The target is a signal peptidase from Hallella, possibly a single domain of it.

Target sequence: MVAVHAFAFAVCTLPTGFGNEYHKGDRVVVNKLVRDSFRRGDLVLYYPDWRVTSRYADSPMNIGRIEAIPGDTIRLGKDRFRIPLRCCHKCRCMDCKLYLVNTGQGQTLVHLHQIVGKAYRLTP

Starting nanobody, numbered sequentially like the target: QVQLQESGGGLVQAGGSLRLSCAASGNIESFEFVGWYRQAPGKEREFVAGILVDVTYYADSVKGRFTISRDNAKNTVYLQMNSLKPEDTAVYYCAAYNFLRGTQYWGQGTQVTVSS

This is the structural model for those sequences.
Amino acid sequence: MVAVHAFAFAVCTLPTGFGNEYHKGDRVVVNKLVRDSFRRGDLVLYYPDWRVTSRYADSPMNIGRIEAIPGDTIRLGKDRFRIPLRCCHKCRCMDCKLYLVNTGQGQTLVHLHQIVGKAYRLTP
Amino acid sequence: QVQLQESGGGLVQAGGSLRLSCAASGNIESFEFVGWYRQAPGKEREFVAGILVDVTYYADSVKGRFTISRDNAKNTVYLQMNSLKPEDTAVYYCAAYNFLRGTQYWGQGTQVTVSS
């Protein structure tokens, strides 16, 4: 993923499509000041490594689409699990949240602290 | 590829305790889900306990009696079973799931028998 970063935002090129709304190669602006309250369908820039905190430029980043939020039920094989409203086991945050994110190639679970910001499609 | 090997099953009297272990051949930390399922004779395999990332889940029938944990340094998942009942008798299976691949891996199972 090719990205240009600045203090409050970044510009990224999508490495893959997401539904009919976003296509591979689309340019998006990431607002790094959006730090919480993410919804289903939001594009987010995040660190795949949950150990990374928010100031690193050297760690790999990815972009994905939120498919499930706290309180939603998700599938795991034949089973279903509700995402808890809070999860603070590893991240020591008072209000840590867990999101299911579509990576374009599959899914992953992402803690709130891993999210750099919300991405918006650039319009001509 | 990940291979899972359960151990620690056996015969125990009601009210007793057992600790199951599941050793993984690959990096178990890389799986978003690890957990335990069980299958009693004539019944379908059912969920017992799991860790989804860093959140634990338990079936209602074992809540308060069983505790799941993992030791990433030893690449092992544990199930501590306390206050065992005859209805806990089953083959217990370790499982791991990778969301990116959509793949679930299973161990071979270990027998737990609880006598009254």

All structures and binding outcomes here are computed predictions, not assay results.

Problem. True or false: substituting Y to R at position 97 and F to L at position 99, both in the binder's CDR3, barely changes predicted binding.

Solution. False; predicted binding improves, and this design becomes the baseline. Y97 only rested against target L76. R97 keeps that contact, hydrogen-bonds to the L76 backbone and forms a salt bridge with target D79. The smaller L99 gives up target I74 and L100, retains L76, Q107 and L109, and adds a backbone hydrogen bond with Q107. Binder E29 loses its salt bridge to target R51. The new charge pair plausibly helps, though neither substitution is tested alone.

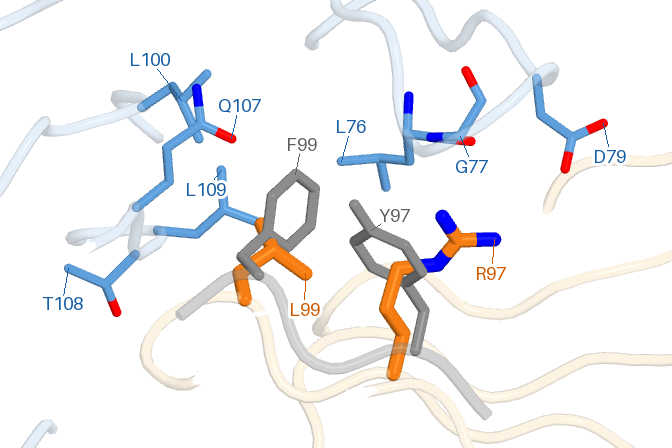
Y97R and F99L near target L76, D79 and Q107, with old side chains gray, new ones orange and target residues blue. In every panel, a dashed line is a polar contact in that particular model; the text follows the consensus of the predictions, so the two can differ.

Problem. Quick check on D to K at position 54, in CDR2, with R to M at position 97: gain, loss or wash?

Solution. A large predicted loss, with no reliable binding pose. D54 lay against target C88 and K90, so lysine there might be repelled by K90. Uncharged methionine cannot replace R97's salt bridge.

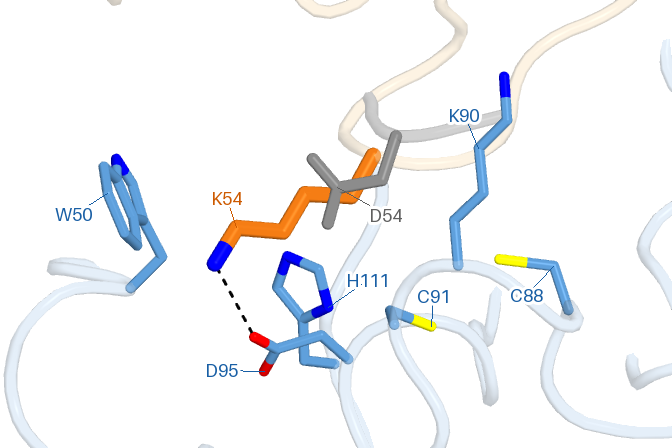
D54K near target C88, K90 and H111.

Problem. Can a design with Y to R at position 57, in CDR2, and L to E at position 99 out-bind the baseline?

Solution. No, it is predicted to fall far short, and its placement is uncertain. Y57 sat against target F81 and hydrogen-bonded to the R82 backbone, while L99 met target L76 and L109. Both largely nonpolar sites probably accommodate charge poorly.

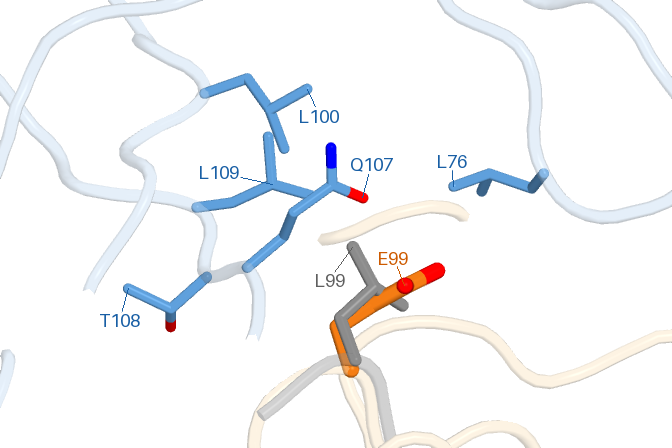
L99E laid onto the baseline's pose, near target L76, Q107 and L109.

Problem. Would you expect V to F at position 55, in CDR2, and L to I at position 100, in CDR3, to help engage the target?

Solution. No, predicted engagement is about the same, so the baseline stays. F55 keeps valine's contact with target P84 and also reaches L98. I100 trades target T103 for T108 while preserving the backbone hydrogen bond with Q107. Extra hydrophobic contact does not automatically pay.

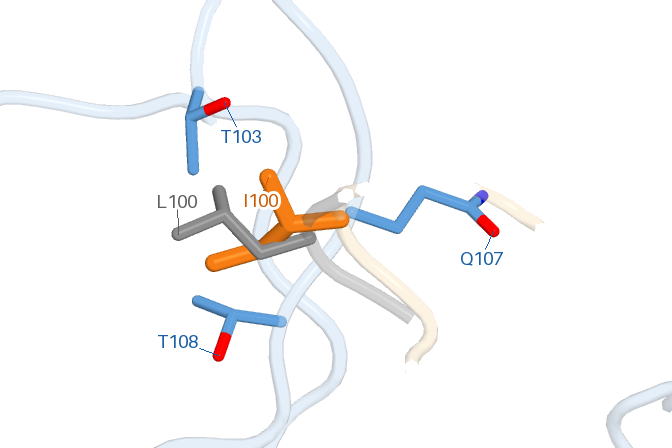
L100I near target T103, Q107 and T108.

Problem. How do R to A at position 97 and L to I at position 100 look for binding?

Solution. Poor; predicted binding deteriorates sharply. A97 still touches target L76 but loses the hydrogen bond and the D79 salt bridge. I100 only grazes target Q105 to T108, without the backbone bond. Since I100 was tolerated in the previous pairing, losing arginine is the likelier cause.

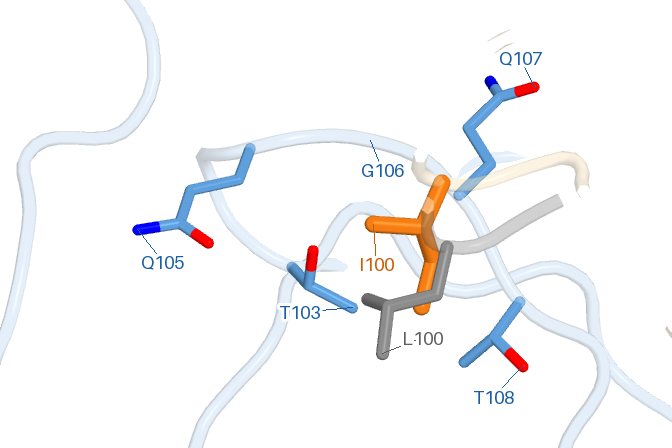
L100I near target Q105, G106, Q107 and T108.

Problem. Is binding preserved, improved or reduced following V to A at position 53 and D to T at position 54, both in CDR2?

Solution. Improved, by prediction, and this becomes the baseline. A53 meets target L98 and L109 just as valine did. T54 only brushes target C87, C88, K90 and H111, whereas aspartate lay against C88 and K90. Elsewhere, binder E29 regains its salt bridge with target R51, and binder L100 touches target T108. A smaller, uncharged pair may let the loop settle more comfortably.

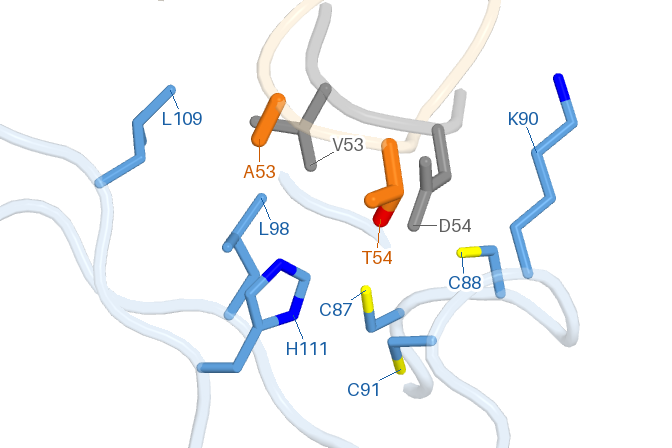
V53A and D54T near target K90, L98, L109 and H111.

Problem. True or false: E to Q at position 32, in CDR1, with R to D at position 101, in CDR3, leaves predicted binding nearly unchanged.

Solution. False; predicted binding improves, and both substitutions join the baseline. E32 hydrogen-bonded to target T108 and rested on L109, while Q32 scarcely reaches either. Position 101 has no stable target contact before or after. The contacts do not explain this gain.

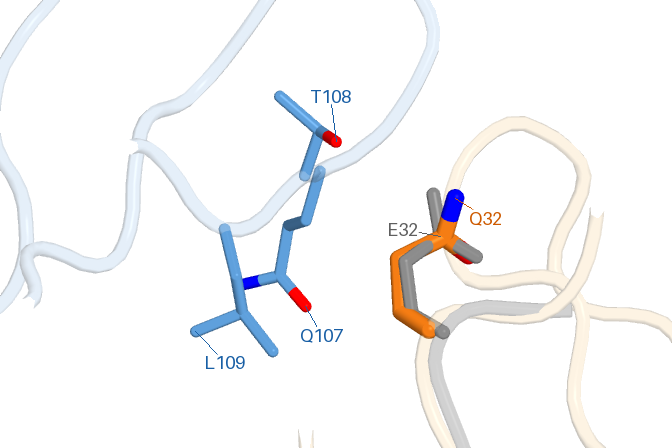
E32Q near target Q107, T108 and L109.

Problem. Gain, loss or wash: L to P at position 52, in CDR2, with L to I at position 99?

Solution. A heavy predicted loss, leaving no dependable pose. L52 nestled among target I74, F81 and L109; proline reaches less far and constrains the backbone. Isoleucine branches closer to the backbone than leucine and may fit worse between target L76 and Q107.

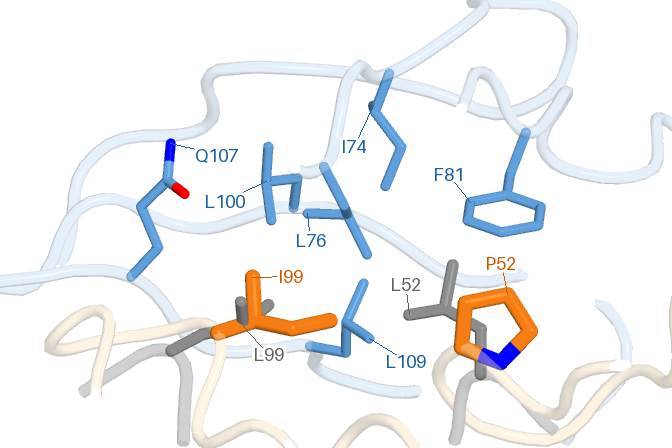
L52P and L99I laid onto the baseline's pose, near target I74, L76, F81 and L109.

Problem. Can A to Y at position 53 with Y to L at position 57 beat the baseline?

Solution. No, predicted binding is far weaker, and no pose is trustworthy. Tyrosine may crowd target L98 and L109, where alanine sufficed. At position 57, leucine lacks the ring that lay against target F81 and R82 and the hydroxyl available for hydrogen bonding.

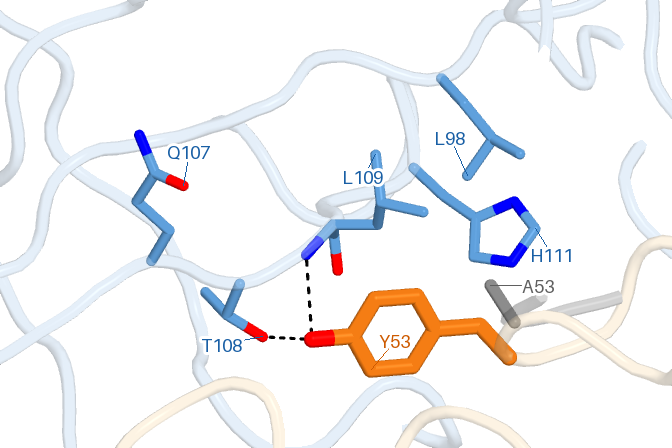
A53Y near target L98, L109 and H111.

Problem. Would you expect R to F at position 97 and L to F at position 100 to aid engagement?

Solution. No, they are predicted to hinder it severely. F97 has no lasting target contact, forfeiting both L76 and D79. F100 keeps the backbone bond with target Q107 and adds contact with T103, so the damage probably comes from position 97.

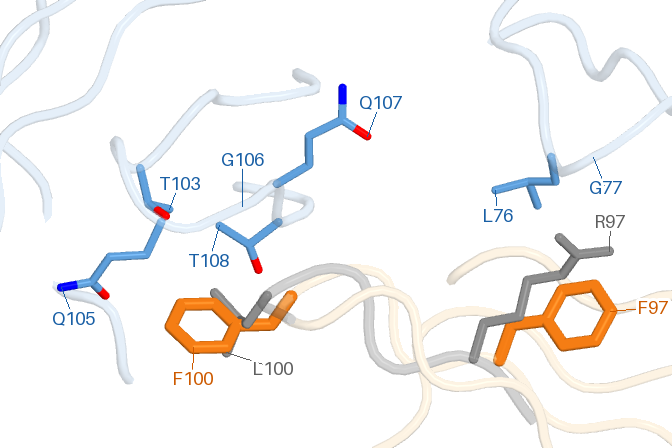
R97F and L100F near target L76, T103 and Q107.

Problem. How does binding look with L to Y at position 52 and A to L at position 53?

Solution. Much worse, in the prediction. Both residues grow, yet touch less: Y52 keeps target I74 and L109 but loses F81, and L53 keeps L109 but loses L98. Binder Y57 also stops resting on target R82. Added bulk may push CDR2 out of its seat.

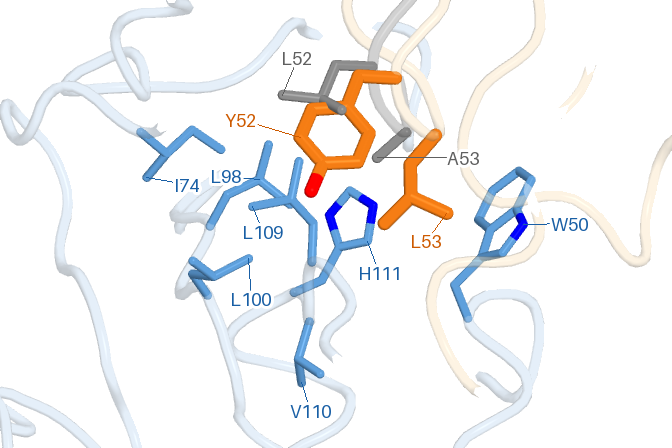
L52Y and A53L near target I74, L98 and L109.

Problem. Do Y to L at position 57 and L to I at position 100 preserve, improve or reduce binding?

Solution. They greatly reduce predicted binding. L57 retains target F81 but loses both the contact with R82 and the hydrogen bond to its backbone. I100 keeps its backbone bond with target Q107, which points to the missing tyrosine as the likelier cause.

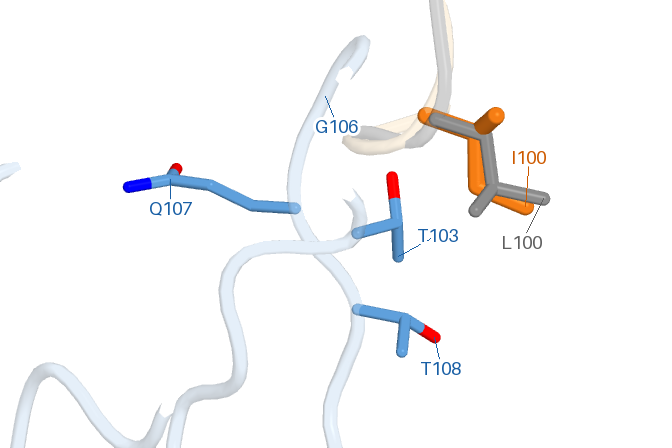
L100I near target T103, Q107 and T108.

Problem. True or false: Y to K at position 57 and L to V at position 99 make little difference to predicted binding.

Solution. False; predicted binding deteriorates greatly, with no convincing pose. Lysine replaces the ring against target F81 and brings positive charge near R82. Valine may be too short to reach target L76 as leucine did.

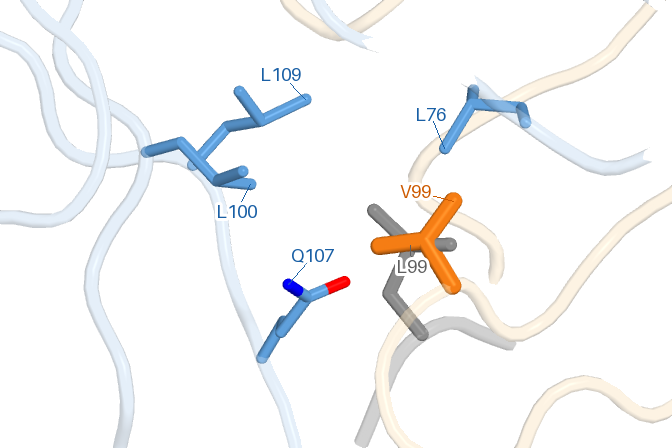
L99V laid onto the baseline's pose, near target L76, Q107 and L109.

Problem. Quick check on F to T at position 33, in CDR1, with L to I at position 52: gain, loss or wash?

Solution. A large predicted loss, and the binder cannot be placed reliably. F33 covered target L76 and F81, which small, polar threonine is unlikely to manage. Isoleucine may also disturb L52's fit against target I74, F81 and L109, but the two effects cannot be separated.

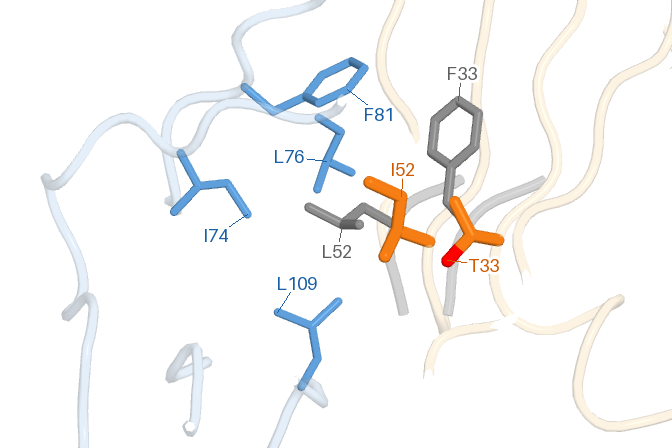
F33T and L52I laid onto the baseline's pose, near target I74, L76, F81 and L109.

Problem. Can a design with R to I at position 97 and L to K at position 99 out-bind the baseline?

Solution. No, it is predicted to trail badly. I97 touches target L76 but cannot pair with D79. K99 leaves L76 and only skims target Q107 and T108, and binder positions 99 and 100 both lose their backbone bonds with Q107. New hydrogen bonds from binder Q32 and R45 to target Q107 and K78 apparently cannot compensate.

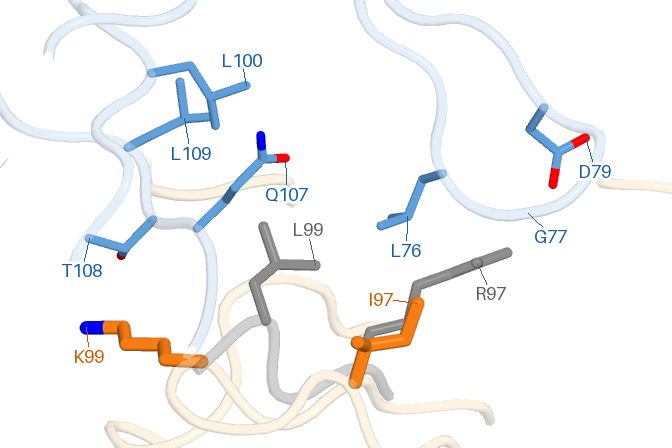
R97I and L99K near target L76, D79 and Q107.

Problem. Should T to V at position 54 and L to S at position 99 help engage the target?

Solution. No, predicted engagement is weaker. V54 rests on target H111, as T54 does in the current baseline. S99 loses target L76 and the Q107 backbone bond, and binder F33 slips off target F81. Binder Q32 gains hydrogen bonds to target T108 and L109, and binder L100 reaches target L76, perhaps softening the loss.

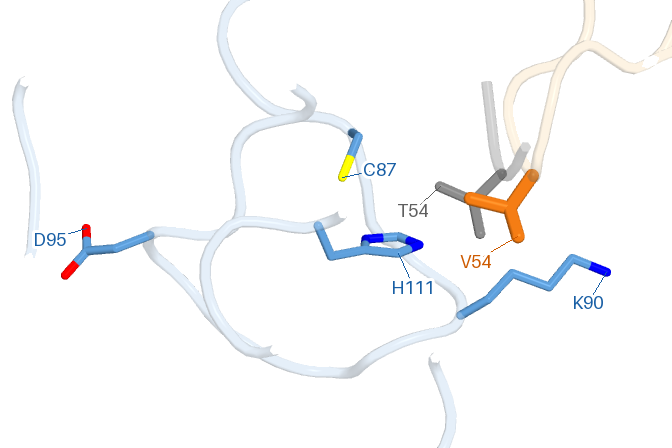
T54V near target C87, K90 and H111.

Problem. How do A to L at position 53 and L to Q at position 99 look for binding?

Solution. Poor; predicted binding falls steeply, with no credible pose. Leucine may again crowd the site by target L98 and L109, while glutamine puts a polar amide where L99 met target L76.

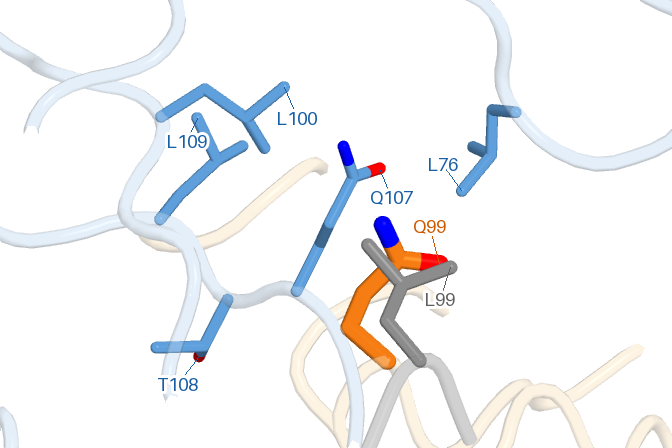
L99Q near target L76, Q107 and L109.

The best design carries E32Q, V53A, D54T, Y97R, F99L and R101D. It is predicted to bind far better than the starting nanobody, with a confidently modelled interface.

Final sequence: QVQLQESGGGLVQAGGSLRLSCAASGNIESFQFVGWYRQAPGKEREFVAGILATVTYYADSVKGRFTISRDNAKNTVYLQMNSLKPEDTAVYYCAARNLLDGTQYWGQGTQVTVSS

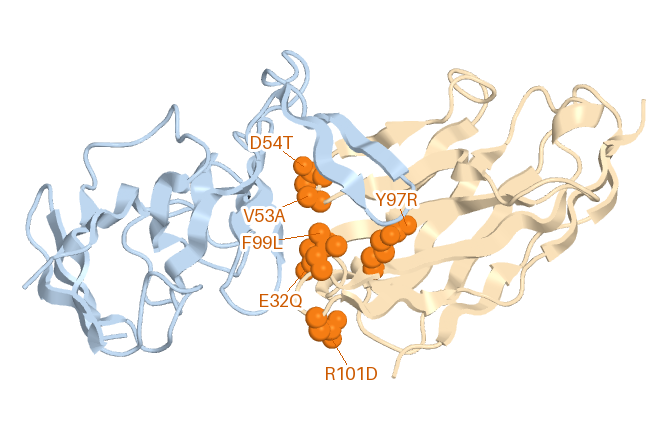
The final complex, with the target pale blue, the binder pale orange and side chains that differ from the start as orange spheres.

The predictions favor covering the target's hydrophobic strands, around I74, L76, F81 and L109, with binder F33, F47, L52 and L99. Polar anchors border this patch: binder R97 and Y37 meet target D79, Y57 bonds to the target R82 backbone, E29 pairs with target R51, and positions 99 and 100 bond to the target Q107 backbone. A small residue suits position 53 and an uncharged threonine suits 54, while positions 55 and 100 appear more forgiving.

Because every substitution came in a pair, these preferences are inferences. The predictions argue against removing R97 or Y57, adding bulk at 52 and 53, shrinking F33, or replacing L99 with a charged, polar or beta-branched residue.